# Fitting a helical minibinder to a nucleotidyltransferase domain

A phenylalanine stood out from one helix of the target, a bacterial polymerase beta nucleotidyltransferase domain-containing protein, and both helices of an 84-residue minibinder gathered around its ring. All structures and binding changes here were predicted by computation, not observed in an experiment.

The target: MNKMEYRSVWDERKEEERQRRKSAIEKAELVAKVLKDKYHAKETILFGSLVSRPDFLWCGTDIDLLVKGLNSKKYFKILAEVSALAHPFQIDLIPFEKAMSPIKKRALKEGLRI

The starting binder: MFEGYTLRELKITRRKLKRIRRGIKATAVEIVDLVKIAEKHGEDGKMGIKMLNEMLDVLKEAYDGLRNMEDYALDRIEELEARQ

Predicted complex (target, then binder):
């Protein structure tokens, strides 16, 4: 394979990765809207590998949301609903009120309010 | 936590912890579906809903604990990689 053909294959893979990241962010935004509109969450912060390590998208990247005002009594009911919306991506909801300090620090430093 | 682990061991550990936690999530989703079925049956479903919600509470503790371990492992991985 010559240098031009090798670079073309590499460019196609990079475009696929870019499109995968875009799709994951769009799913995260859809989930954030449901959390705010239906479940009255106050704030949602997208963080983790999707934001800080975009080159890891082909390694099964999760959508990680830090959520302020999430009703803890309905956690898995809410998680089940938004997991269906986020398919094919894995999603996790981290309640701000119960999040450990390292998680909060990482999300506030690197996260995107959505 | 994870004192003495090599970078390779940390990555393996974090990957396995995440796989286990995803399994708990999948199990919890199935239990949520059973609750929805029981809700259709009013009084006849009340005991089932109570028991299923108790199972969800137990799963939540394991789920949260695994997430915390994953975060500690990730912090350690990033620390070691920064030293390279």

That phenylalanine, F76, shared its helix with Y75, K77, L79, A80 and S83. The site continued across a strand carrying D92, through K98 and M100, and out to R106. Each design changed a single residue of the parent sequence, meaning the best binder up to that point.

## The F76 helix and the neighboring strand

The first design was V32Y, on the binder's first helix, where valine rested against target F76 and K77. V32Y rendered the binder far less potent in the prediction and was dropped. The tyrosine touched K77 but lost F76, suggesting that its ring could not settle into the space the valine had filled.

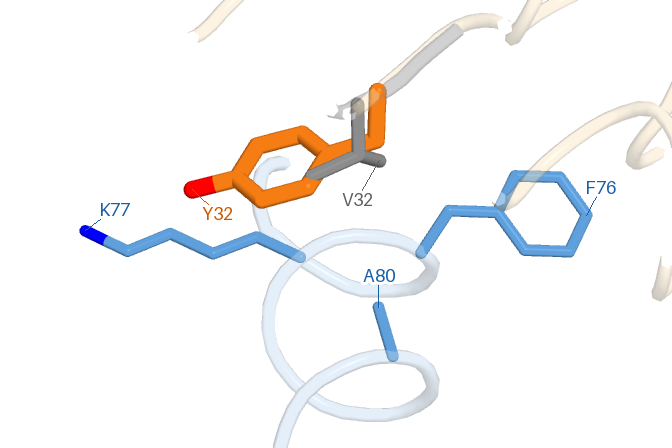
V32Y with target F76, K77 and A80, showing the old side chain in gray, the new one in orange and target residues in blue. In every panel, a dashed line is a polar contact in that particular model; a bond that most other predictions lack is treated as absent in the text.

R67Q changed an arginine on the second helix that formed a salt bridge with target D92, hydrogen-bonded to Y75 and the L93 backbone, and lay against I94. Predicted binding after R67Q was weaker, so arginine stayed. Glutamine only grazed target D92 and I103. Being shorter and neutral, it probably lacked both the reach and the charge for this acidic spot.

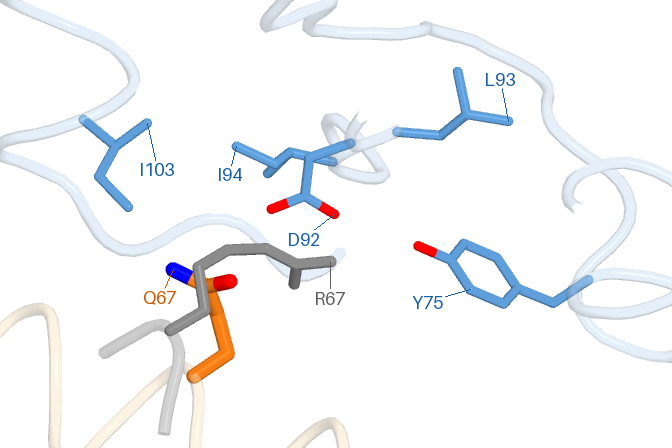
R67Q with target Y75, D92, L93, I94 and I103.

V32R put arginine in place of the valine beside target F76 and K77. The way I saw it, V32R was a large loss for predicted binding, and valine remained. Arginine still touched both residues, so the contacts alone did not explain the drop. Together with the tyrosine result, it suggested little room for a big side chain, and a positive charge near K77 may have added to the cost.

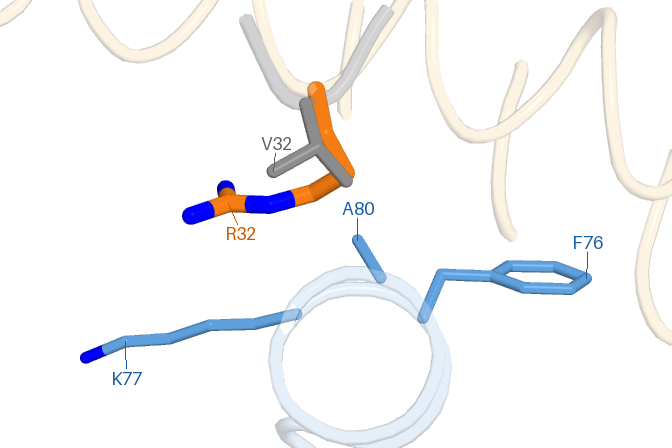
V32R with target F76, K77 and A80.

One helical turn away, V29F replaced a binder valine that touched target A80. My read on V29F: probably a gain in affinity, as computed. The phenylalanine spread across target L79, A80 and S83, and covering more of that largely nonpolar surface was the likely benefit. Binder E39 also gained a salt bridge to target K77, while binder K25 lost its hydrogen bond to S83. V29F entered the parent sequence.

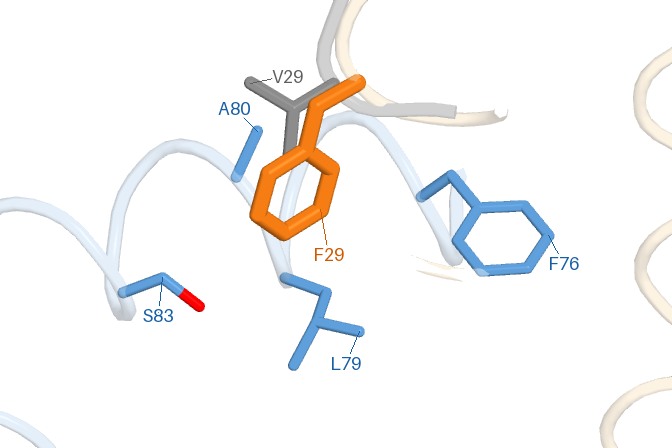
V29F with target F76, L79, A80 and S83.

A28E changed the adjacent alanine, whose methyl group sat against target F76. If A28E were made, the prediction said, binding would probably be severely compromised. The binder adopted a different pose, with the glutamate against target W58. A long, charged side chain presumably could not fit against the F76 ring in the original arrangement. Alanine was kept.

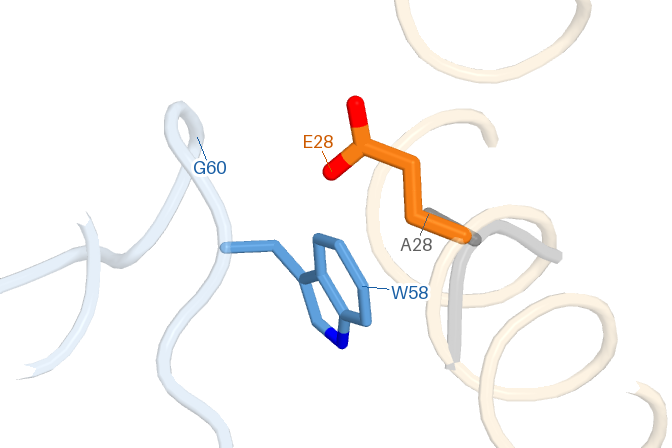
A28E with target W58 and G60, the old binder laid onto the new pose.

On the second helix, K60V replaced a lysine that lay along target Y75 and F76, close to the like charge of target K98. In the model, K60V rendered the binder neither more nor less potent. Valine kept both aromatic contacts and removed the charge, and binder N68 and D71 gained contacts with target M100 and P102, respectively. However, binder K18 and R22 lost their salt bridges to target D62. These effects may have cancelled, and the lysine stayed.

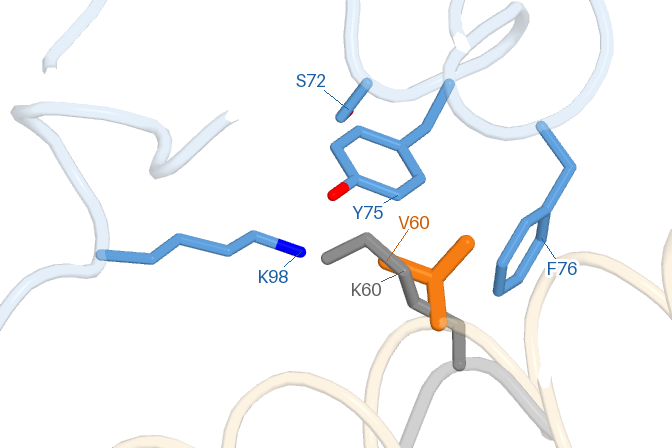
K60V with target S72, Y75, F76 and K98.

F29H exchanged the ring covering target L79, A80 and S83 for histidine. Computed binding after F29H was weaker. Histidine held on to A80 alone, and the design fell behind even though binder K25 regained its bond to S83 and binder E78 paired with target R106. As with valine, the likely shortfall was too little nonpolar coverage. Phenylalanine remained.

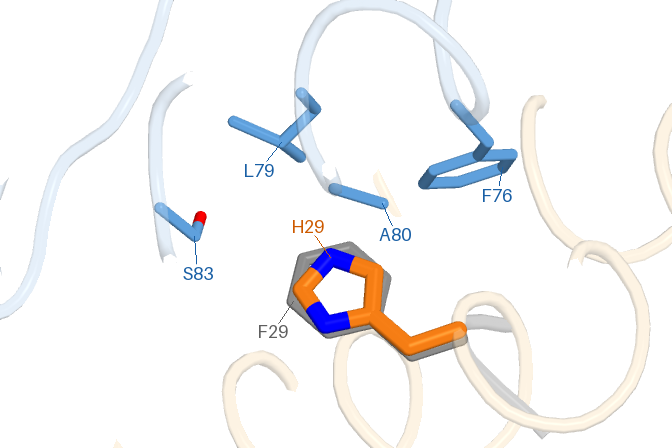
F29H with target F76, L79, A80 and S83.

## Along the binder's second helix

L74F changed a leucine near the binder's C-terminal end that leaned on target R106. As I read the prediction, L74F was a non-event for binding, and it was not adopted. Phenylalanine leaned on the same arginine and found no new partner, so the ring apparently offered nothing beyond what leucine supplied.

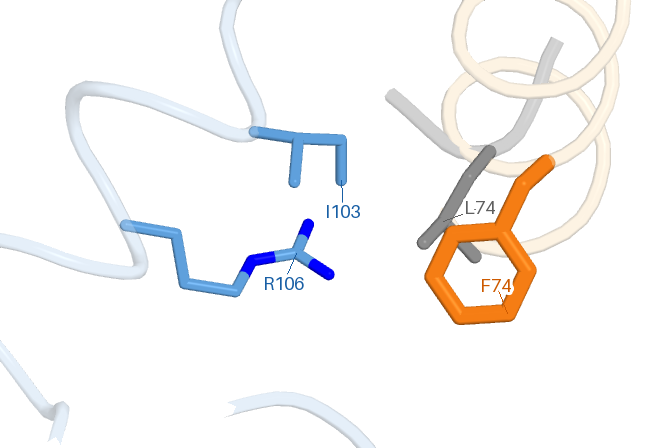
L74F with target I103 and R106.

L59N placed a small polar side chain where leucine just brushed target F76. My read on L59N: probably no real difference in predicted affinity. Asparagine brushed F76 too, suggesting a position at the margin of the interface. Meanwhile, binder R67 traded its hydrogen bonds with target Y75 and L93 for a salt bridge with target D64. The parent sequence stood.

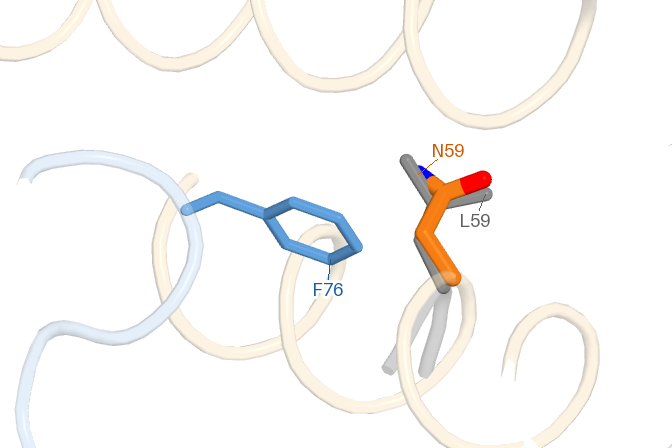
L59N with target F76.

L59Q tried the longer amide in place of that same leucine at the edge of target F76. If L59Q were made, binding would be expected to stay about the same. Glutamine also made only glancing contact, and binder E39 lost its salt bridge to target K77 without evident cost. Leucine was retained, though this position seemed to contribute little.

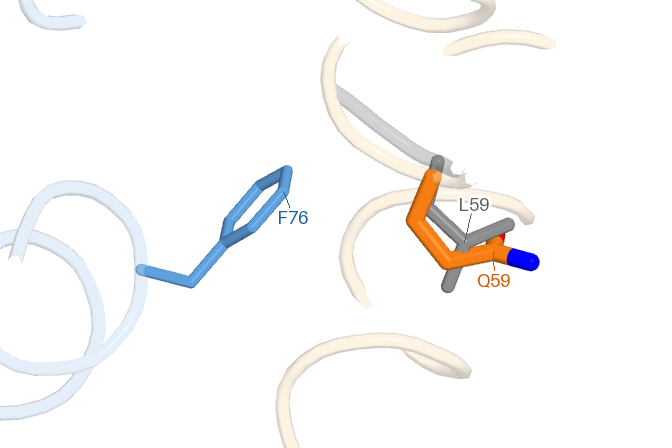
L59Q with target F76.

D64L replaced the binder's own D64, an aspartate with no lasting target contact. D64L rendered the binder more potent in the prediction. Leucine settled against target Y75, P95 and K98, probably filling a nonpolar patch that a short, charged side chain had left unused. Nearby, binder L59 and Y63 gained contacts with target F76 and L79, respectively, and binder E61 paired with target K98. Binder K18 and R22 lost their salt bridges to target D62, and R22 also lost its bond to the target G60 backbone. D64L joined V29F in the parent sequence.

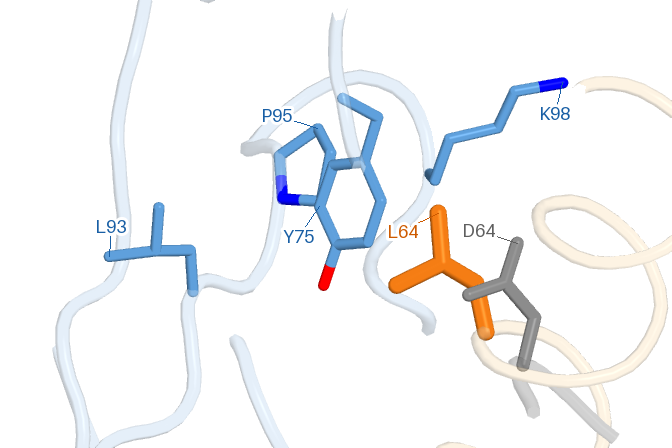
D64L with target Y75, L93, P95 and K98.

R67V changed the arginine that now formed salt bridges with target D64 and D92 and rested on I94. Modelled binding after R67V was weaker, and the change was discarded. Valine preserved the I94 contact but could pair with neither aspartate, and binder Y63 stopped packing against D92. New contacts elsewhere, including binder R22 with target D62, did not compensate. Both glutamine and valine thus pointed to a need for a long, positive side chain here.

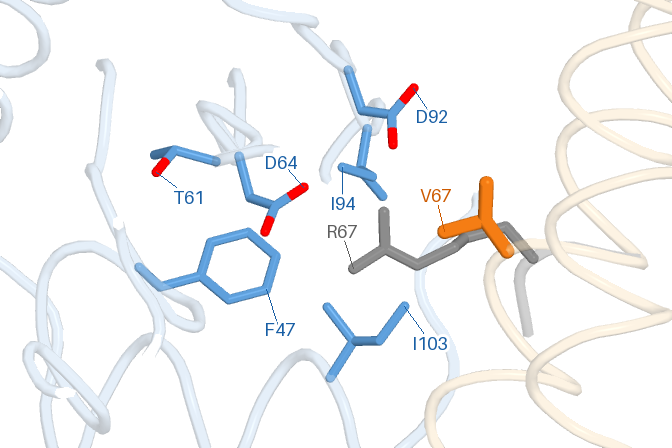
R67V with target F47, T61, D64, D92, I94 and I103.

## The rim around K77, K98, R106 and S72

Back on the first helix, V35L enlarged a valine that only skimmed target K77. To my eye, V35L was a non-event for computed binding, so valine stayed. Leucine made no sustained contact with the target and probably lay too far out to matter. At the other end of the interface, binder E78 lost a salt bridge to target R53.

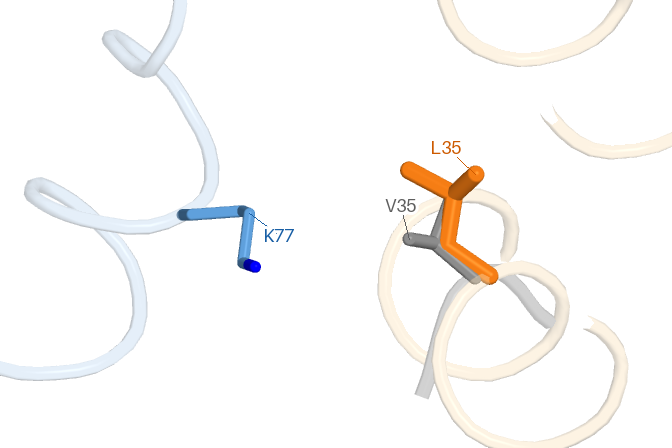
V35L with target K77.

E61L put leucine in place of the second-helix glutamate paired with target K98. My read on E61L: probably no real difference in modelled affinity. The salt bridge disappeared, and leucine hardly reached the lysine. Charge pairs exposed to water often contribute little, which could explain the result. The change was not carried forward.

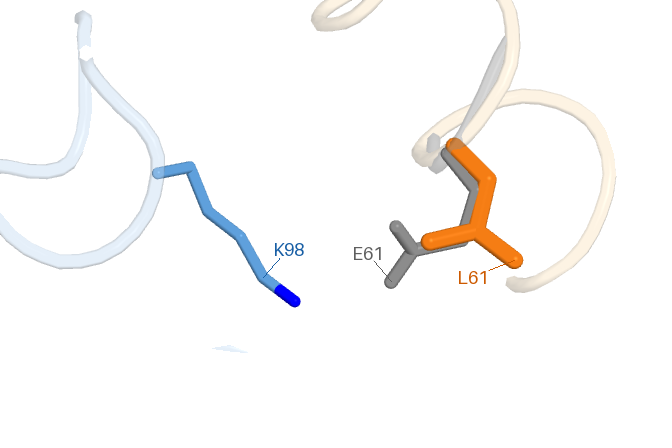
E61L with target K98.

L74Y substituted tyrosine for the leucine resting on target R106. If L74Y were made, predicted binding would probably be untouched. Tyrosine kept the R106 contact, while binder E78 lost its salt bridge to that arginine and binder L59 eased away from target F76. Leucine and both aromatic replacements seemed to offer R106 a similarly useful surface, and leucine remained.

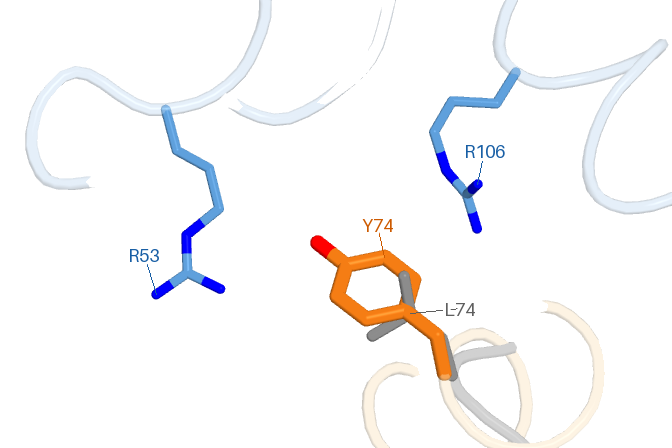
L74Y with target R53 and R106.

E61M swapped the glutamate partner of target K98 for a flexible methionine. By the computation, E61M rendered the binder neither more nor less potent, and it was set aside. Methionine found no stable target contact. As with leucine, losing the salt bridge carried no clear penalty, supporting the idea that this pair added little.

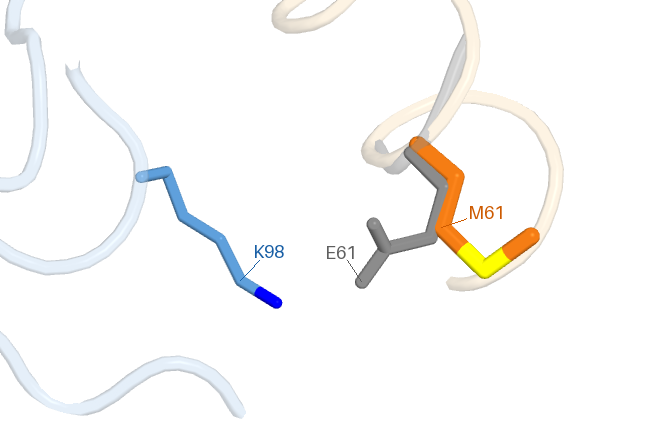
E61M with target K98.

D57E lengthened a second-helix aspartate that had no regular partner on the target. Predicted binding after D57E was essentially the same. Glutamate just reached target S72, probably too lightly to matter, and the parent sequence was unchanged.

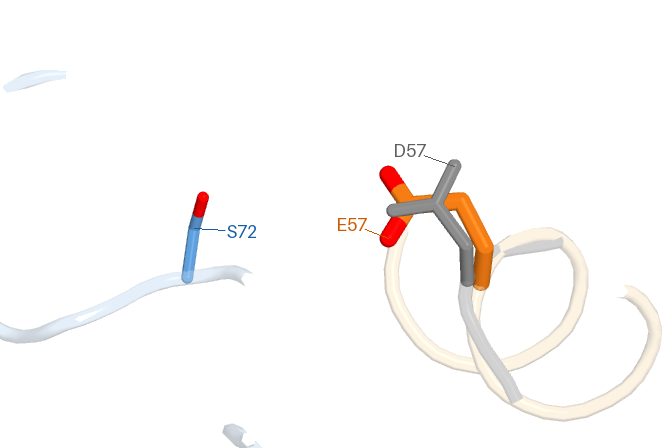
D57E with target S72.

## The whole interface

The best design carried V29F/D64L and was predicted to bind far better than the starting binder.

Its sequence: MFEGYTLRELKITRRKLKRIRRGIKATAFEIVDLVKIAEKHGEDGKMGIKMLNEMLDVLKEAYLGLRNMEDYALDRIEELEARQ

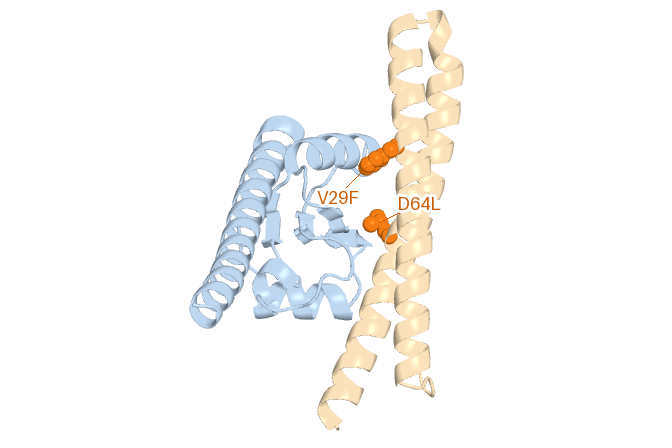
The final complex, with the target in pale blue, the binder in pale orange and the side chains changed by V29F/D64L as orange spheres.

The predictions favored a close nonpolar fit around the target's F76 helix. Binder A28 and V32 supplied small side chains against the ring, while F29 supplied a broad one across target L79, A80 and S83. Binder L56, K60 and Y63 also surrounded F76, although L56 and Y63 were never varied and valine served about as well at 60. Leucine at binder position 64 extended the packing to target Y75, P95 and K98.

The charged contact most clearly favored was binder R67, reaching target D92 and D64. Binder R21 also paired with D92, and binder D71 and D75 with target R106, but these were not tested directly. The salt bridge from binder E61 appeared dispensable, and the changes tried at binder positions 35, 57, 59 and 74 made little difference.

For this target, then, the predictions favored small nonpolar residues at binder positions 28 and 32, larger hydrophobic ones at 29 and 64, and arginine at 67. They argued against a long acidic side chain at 28, bulk at 32, a smaller or more polar residue at 29, and a shorter, neutral one at 67.